# A nanobody against ribosomal protein bS20

The target is bS20, a protein of the small subunit of the bacterial ribosome. The site is mostly helical and rich in lysine and arginine, with exposed leucines and glutamates among them.

Target sequence: MPNSKSAAKRMRSGIKRRERKTAVKSELKTLAKKLDKHLKGKAAPETQSAYRLLAKRLDQAARRGIIHPNAASRKKARLAKQLAALSS

Starting nanobody: QVQLQESGGGLVQAGGSLRLSCAVSGITVRNYLIYWYRQAPGKQRELVAIIYSGGDTSYADSAKGRFTISRDNTKNTVYLQMDNLKPEDTAVYYCNADRGDDDYWGQGTQVTVSS

Structure prediction before any mutation:
């Protein structure tokens, strides 16, 4: 329990930042799930457009410190490989 | 029970503007990722814009700078403001609400841009 106004403010800021990070990670999972549906349905054009937006969101999240840049790069590379396999 | 109803489409001259609405019932739009897709005759459906539950937005390159997605949580409605319209923007526009396990689509609204 915070015992001062400054301590209470720091506690609220920490909770808000964690909640925001969790929300963005959840959004990334939802977008990735949508891309996966398009891949399984062999809908290459919808997959391409969804991939472009997911990649932008991953990069944005990395710039904001929500996910590690390496995690963003790994996810983008994996999805790009899956997309390329679909078009073959 | 869940319904997404697009409206605001129509015929407009190139350079003009339209505002599409997606009125939603049965779910709370704030809790979903809301997408606008479009499909032109003879082409495959493409993603145009996303509004995230937290209010952030993303745009396809073809829409960036001309289209704005927004949300009114009190009216449970999502909008797509389309400015500087071009003939290549002619398509049926669909809204889509997605939360991973739930995936709801509207019926679409026609936008026709004449030169």
């Amino acid at each position: 329990m915070p015992n001062s106004k400054s301590a209470a403010k720091r506690m609220r800021s920490g909770i808000k930042r964690r909640e925001r990070k969790t929300a963005v990670k959840s959004e990334l999972k939802t977008l990735a799930k949508k891309l996966d549906k398009h891949l399984k349905g062999k809908a290459a054009p919808e997959t391409q457009s969804a991939y472009r937006l997911l990649a932008k969101r991953l990069d944005q999240a990395a710039r904001r410190g929500i996910i590690h840049p390496n995690a963003a790069s790994r996810k983008k590379a994996r999805l790009a490989k899956q997309l390329a396999a679909l078009s073959s | 029970q869940v319904q997404l109803q697009e409206s605001g489409g129509g015929l407009v001259q190139a350079g003009g503007s339209l505002r599409l609405s997606c009125a939603v019932s049965g779910i709370t739009v704030r809790n979903y990722l809301i997408y606008w897709y479009r499909q032109a005759p003879g082409k495959q459906r493409e993603l145009v814009a996303i509004i995230y539950s937290g209010g952030d937005t993303s745009y396809a390159d073809s829409a960036k700078g001309r289209f704005t997605i927004s949300r009114d949580n009190t009216k449970n409605t999502v909008y797509l403001q389309m400015d500087n319209l071009k003939p290549e923007d002619t398509a049926v526009y669909y809204c889509n609400a997605d939360r991973g396990d739930d995936d709801y689509w509207g019926q679409g609204t026609q936008v026709t841009v004449s030169s």

All structures and outcomes here are computed predictions, untested by experiment. Numbering runs sequentially along each chain, not by an antibody scheme. Target residues are labelled as such; all others are the binder's. Each trial is compared with the reference, the best design up to that point.

## CDR2 and CDR3 along the helices

Trial 1 is Y52K/D98L. In CDR2, Y52 rests against target E27, L31 and R57, while D98 in CDR3 forms a salt bridge with target K34. Predicted call: far worse. The complex cannot be modelled reliably, perhaps because a ring and a favorable charge pair disappear together.

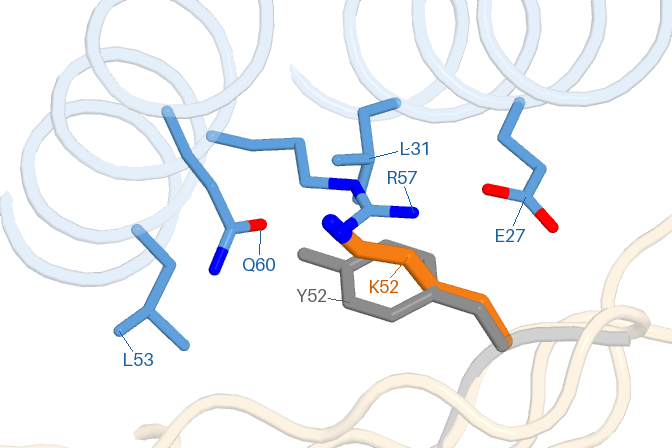
Y52K overlaid on the reference pose near target E27, L31 and R57, with the old side chain gray, the new one orange and target residues blue. Here and below, any dashes link polar atoms that lie close in one sampled model; the discussion ignores those that don't recur across predictions.

Trial 2, Y52R/D56N, changes the same tyrosine and D56, which pairs with target R57 and R64. The variant is predicted to bind much less strongly. No dependable pose emerges; adding a positive charge and removing a negative one plausibly suits these arginines poorly.

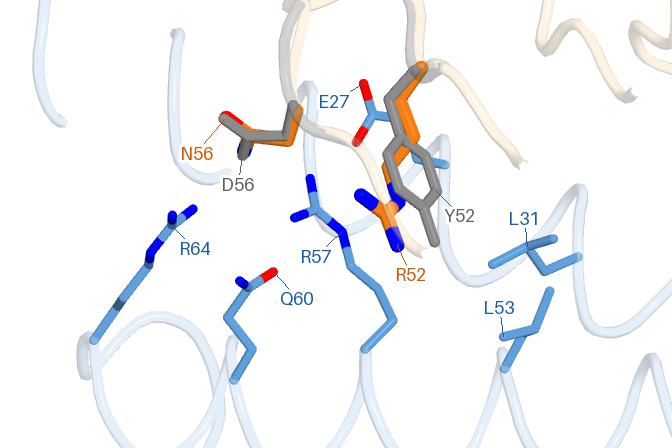
Y52R/D56N overlaid on the reference pose near target E27, R57 and R64.

Trial 3 is Y59L/D101F. Y59 in CDR2 has a backbone hydrogen bond to target K56, and D101 in CDR3 pairs with target K33. Introducing these mutations sharply lowers predicted affinity. The binder's placement is uncertain, leaving the cause unresolved.

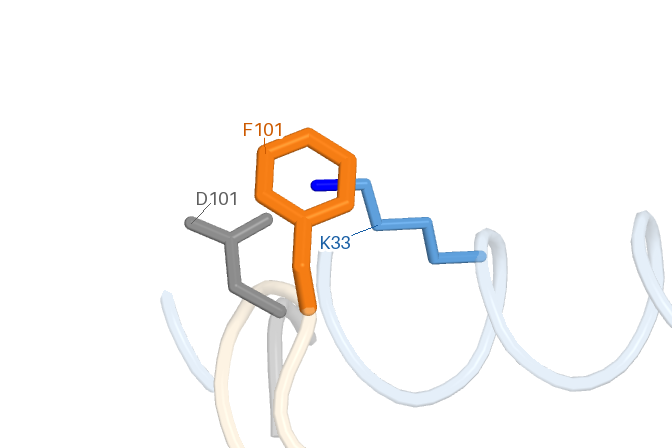
D101F overlaid on the reference pose beside target K33.

Trial 4, S58Q/D98Y, replaces a CDR2 serine that grazes target L53 and the aspartate paired with target K34. For this variant, predicted binding persists about unchanged, so the reference stays. Q58 packs against target L53, while Y98 lies along target T30, K33 and K34 and hydrogen-bonds to the last one's backbone. These gains may just offset the loss of the salt bridges from D98 and D103 to target K34.

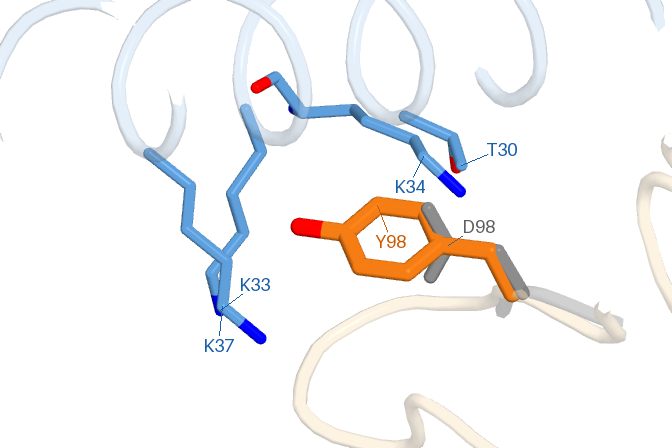
D98Y with target T30, K33, K34 and K37.

Trial 5 is S53L/G100Y. S53 in CDR2 hydrogen-bonds to target E27, and G100 in CDR3 only brushes target T30, K33 and K37. Predicted call: better, and this becomes the reference. L53 keeps the backbone bond and packs against target A23 and E27. Y100 lies against target K29 and K33, with backbone hydrogen bonds to target T30 and K33. Both larger side chains presumably bury more surface, though their contributions cannot be separated.

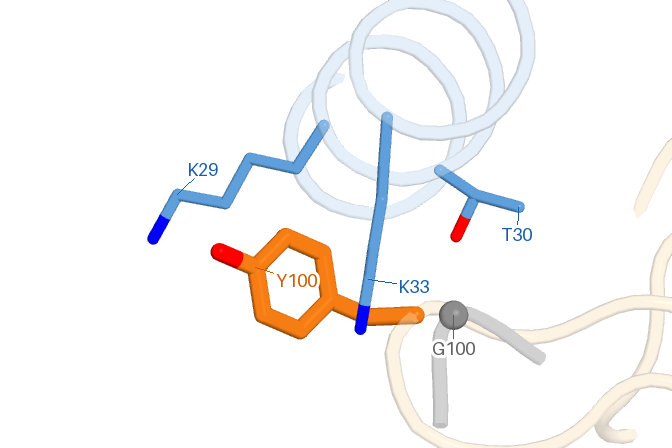
G100Y with target K29, T30 and K33.

## Around target L53, K56 and R57

Trial 6 is T28S/S58D. T28 in CDR1 has no stable contact, and S58 skims target L53 and K56. The variant is predicted to bind more strongly and is carried forward. D58 packs against both residues and forms a salt bridge with target K56, while framework R45 pairs with target E46. S28 remains uninvolved, so the new acid is the likelier, though unproven, cause.

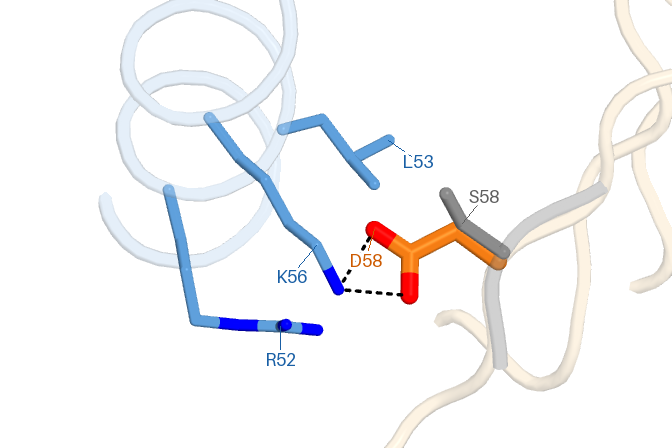
S58D with target R52, L53 and K56.

Trial 7, I50Y/N96E, alters the CDR2 isoleucine resting on target L53 and the CDR3 asparagine hydrogen-bonded to target K34. Introducing the pair greatly lowers predicted affinity. No reliable pose results. Tyrosine may be too bulky here, or glutamate may crowd the acids already around target K34.

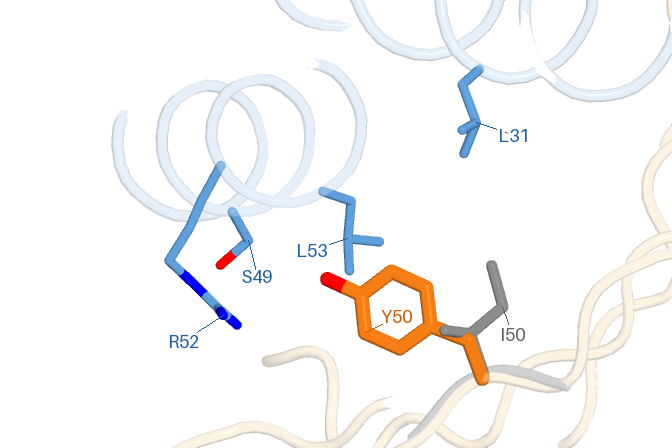
I50Y overlaid on the reference pose near target L31, S49 and L53.

Trial 8 is Y35V/D56L. Y35 in CDR1 leans on target K34, and D56 bridges target R57 and R64. For this variant, modelled binding deteriorates severely. The pose is uncertain, but valine has less reach than tyrosine, and leucine cannot make salt bridges.

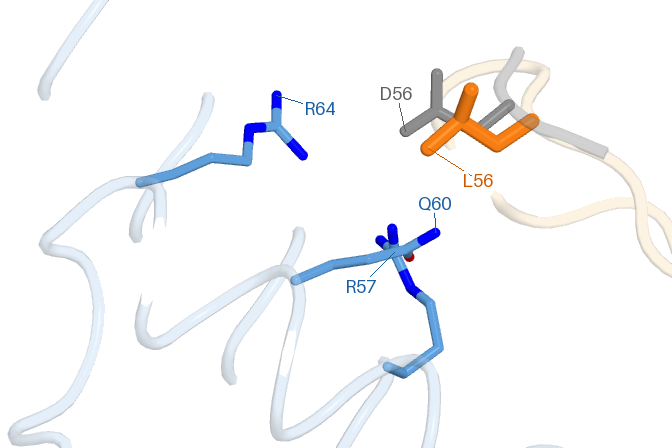
D56L with target R57, Q60 and R64.

Trial 9, D58E/D101G, lengthens the acid paired with target K56 and removes one that now hardly reaches target K33. Predicted call: better, giving a new reference. E58 keeps the packing and salt bridge and adds a hydrogen bond to target Q60, presumably through its extra length. G101 makes little contact, although its flexibility could matter. Elsewhere, Y52 regains a contact with target L31 lost in trial 5, and Y100 stops packing against target K33.

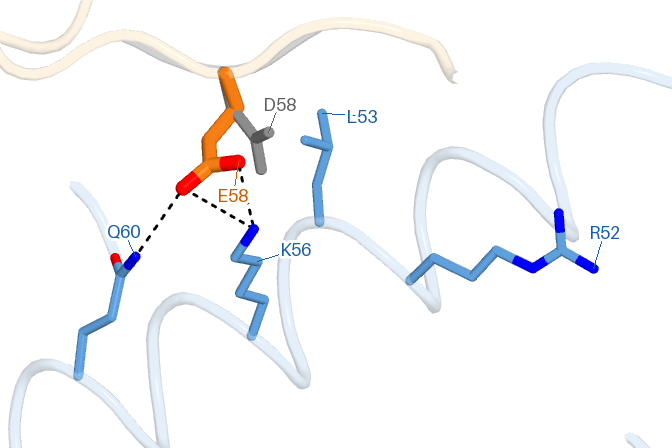
D58E with target R52, L53, K56 and Q60.

## The helix face at target E27, T30 and L31

Trial 10 is L33Y/Y100L. L33 in CDR1 nestles against target E27, T30 and L31; Y100 lies against target K29, its backbone bonded to target T30. The variant is expected to bind far less strongly. No credible pose is found. Crowding at position 33 or loss of the ring at 100 could be responsible.

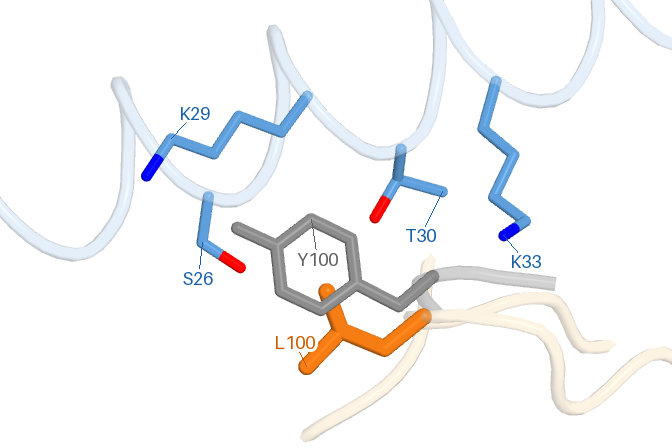
Y100L overlaid on the reference pose near target K29, T30 and K33.

Trial 11, L33V/E58A, shortens that same leucine and the glutamate touching target L53, K56 and Q60. Introducing both cuts predicted affinity steeply. The arrangement is again uncertain; valine may leave a gap, and alanine offers no polar contacts.

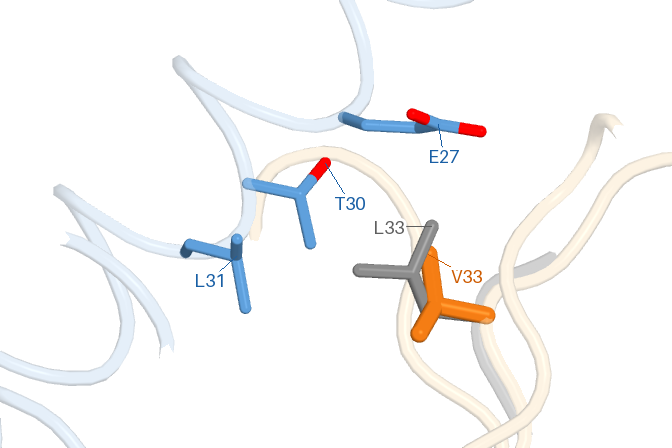
L33V overlaid on the reference pose near target E27, T30 and L31.

Trial 12, Y52W/Y100F, changes the rings lying on target E27, L31 and R57 and on target K29. For this variant, computed binding deteriorates greatly. W52 keeps its partners and adds target L53, while F100 extends to target S26 and T30. D56 no longer packs against target R57, but the contacts do not explain so large a drop.

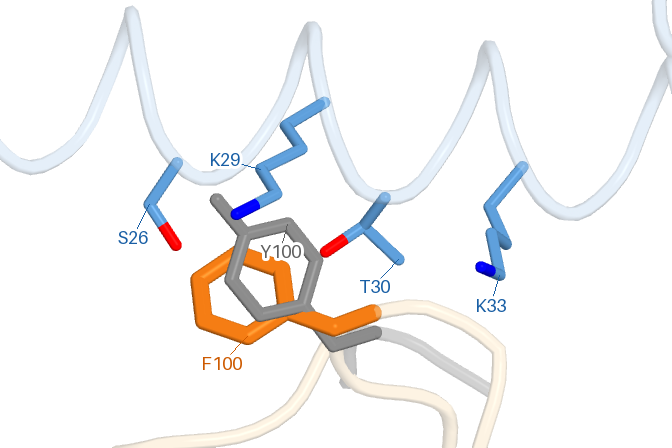
Y100F with target S26, K29, T30 and K33.

Trial 13 is L33A/D56F, replacing the leucine beside target E27, T30 and L31 and the acid between target R57 and R64. Predicted call: far worse. The model settles on no trustworthy pose, plausibly because hydrophobic packing and salt bridges are given up together.

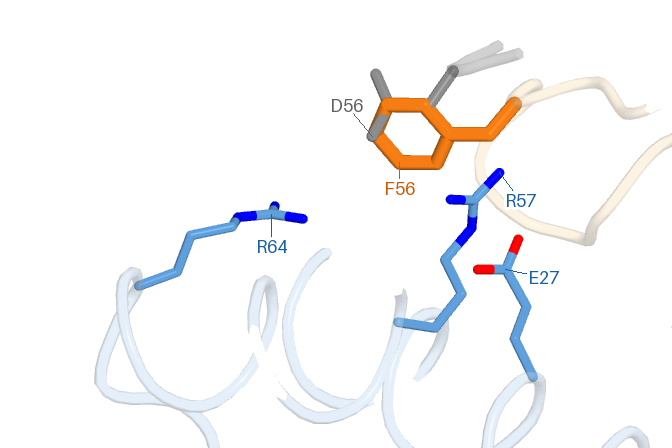
D56F overlaid on the reference pose near target E27, R57 and R64.

Trial 14, Y52T/Y100S, puts small polar residues in place of the tyrosines on target E27, L31 and R57 and on target K29. The variant is predicted to bind much less strongly. T52 reaches only target E27, and S100 keeps just the backbone bond to target T30. Binder L53 loses target A23, and D56 stops packing against target R57. The lost packing seems to outweigh a new salt bridge from framework D61 to target R52.

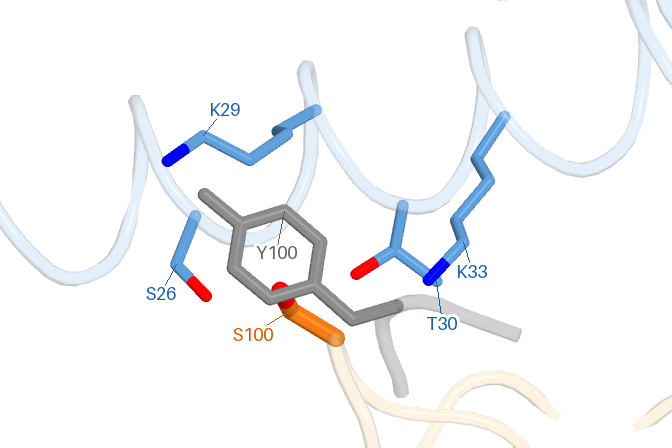
Y100S with target S26, K29, T30 and K33.

Trial 15, Y52F/Y100G, removes the hydroxyl from the ring on target E27, L31 and R57, and the whole side chain beside target K29. Introducing these lowers predicted affinity, though less severely than in trial 14. F52 keeps all three partners, which may soften the loss, and E58 gains a salt bridge to target R57. G100 makes only backbone bonds, framework L47 leaves target S49 and L53, and D56 again loses its packing against target R57.

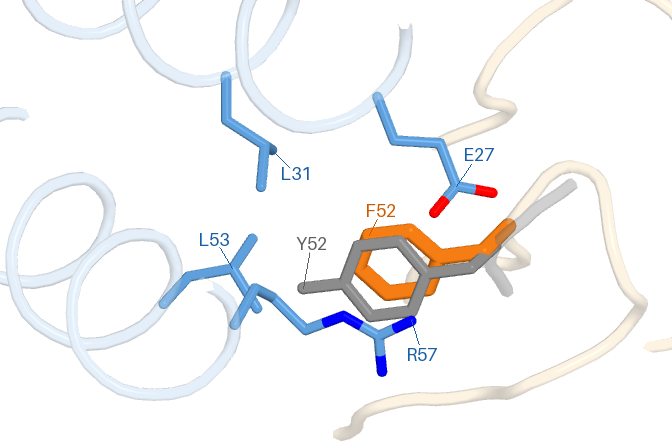
Y52F with target E27, L31, L53 and R57.

Trial 16, L33F/E58K, enlarges the residue against target E27, T30 and L31 and reverses the charge paired with target K56. For this variant, predicted binding deteriorates drastically. With no firm pose, crowding by the ring and repulsion between lysines are both possible reasons.

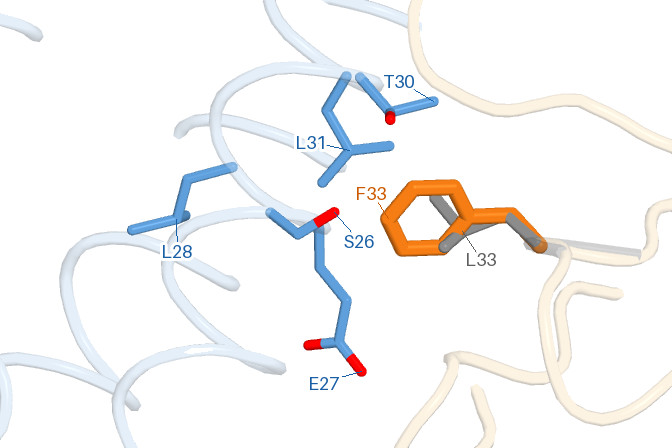
L33F overlaid on the reference pose near target E27, T30 and L31.

## Target L53, K34 and K37

Trial 17 is I50V/D103N. I50 touches target L53, and D103 in CDR3 pairs with target K34 and K37. Predicted call: far worse. The binder cannot be placed with confidence. Though modest in shape, the mutations may loosen a hydrophobic contact while forfeiting salt bridges.

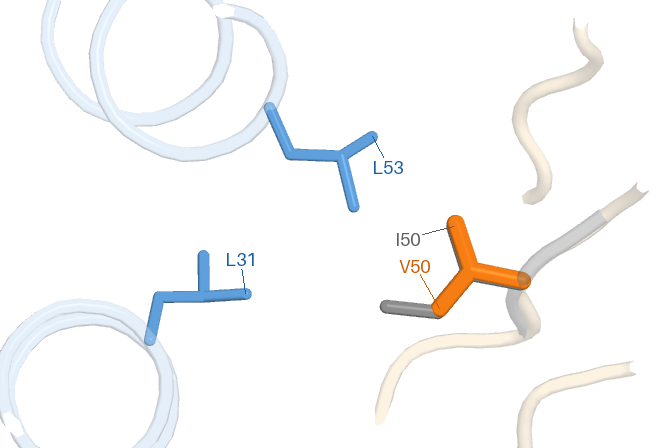
I50V overlaid on the reference pose near target L31 and L53.

## The resulting interface

The best design is that of trial 9, carrying T28S/S53L/S58E/G100Y/D101G relative to the start. It is predicted to bind far better than the starting nanobody, with a confidently modelled interface.

Final sequence: QVQLQESGGGLVQAGGSLRLSCAVSGISVRNYLIYWYRQAPGKQRELVAIIYLGGDTEYADSAKGRFTISRDNTKNTVYLQMDNLKPEDTAVYYCNADRYGDDYWGQGTQVTVSS

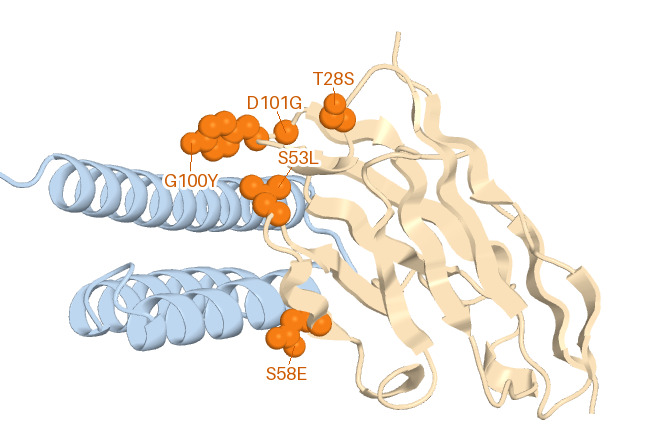
The final complex, with the target pale blue, the binder pale orange and side chains that differ from the start as orange spheres.

The predictions favor a hydrophobic center bordered by acids. L33, I50 and Y52 cover target L31 and L53 and their neighbors, supported by framework L47. Binder L53 and Y100 extend the packing to target A23 and K29 while keeping backbone hydrogen bonds. Around them, D56 meets target R57 and R64, E58 meets target K56 and Q60, and D103 meets target K34 and K37. Y35, Y37, N96 and D98 also surround target K34. Not every acid appears necessary: position 101 accepts glycine, and tyrosine at 98 is tolerated alongside S58Q.

The predictions disfavor resizing L33 or I50, replacing either tyrosine at 52 or 100, neutralizing D56, E58 or D103, and placing positive charges near target K56 and R57. Because every trial changes two residues, these preferences rest on paired mutations rather than isolated effects.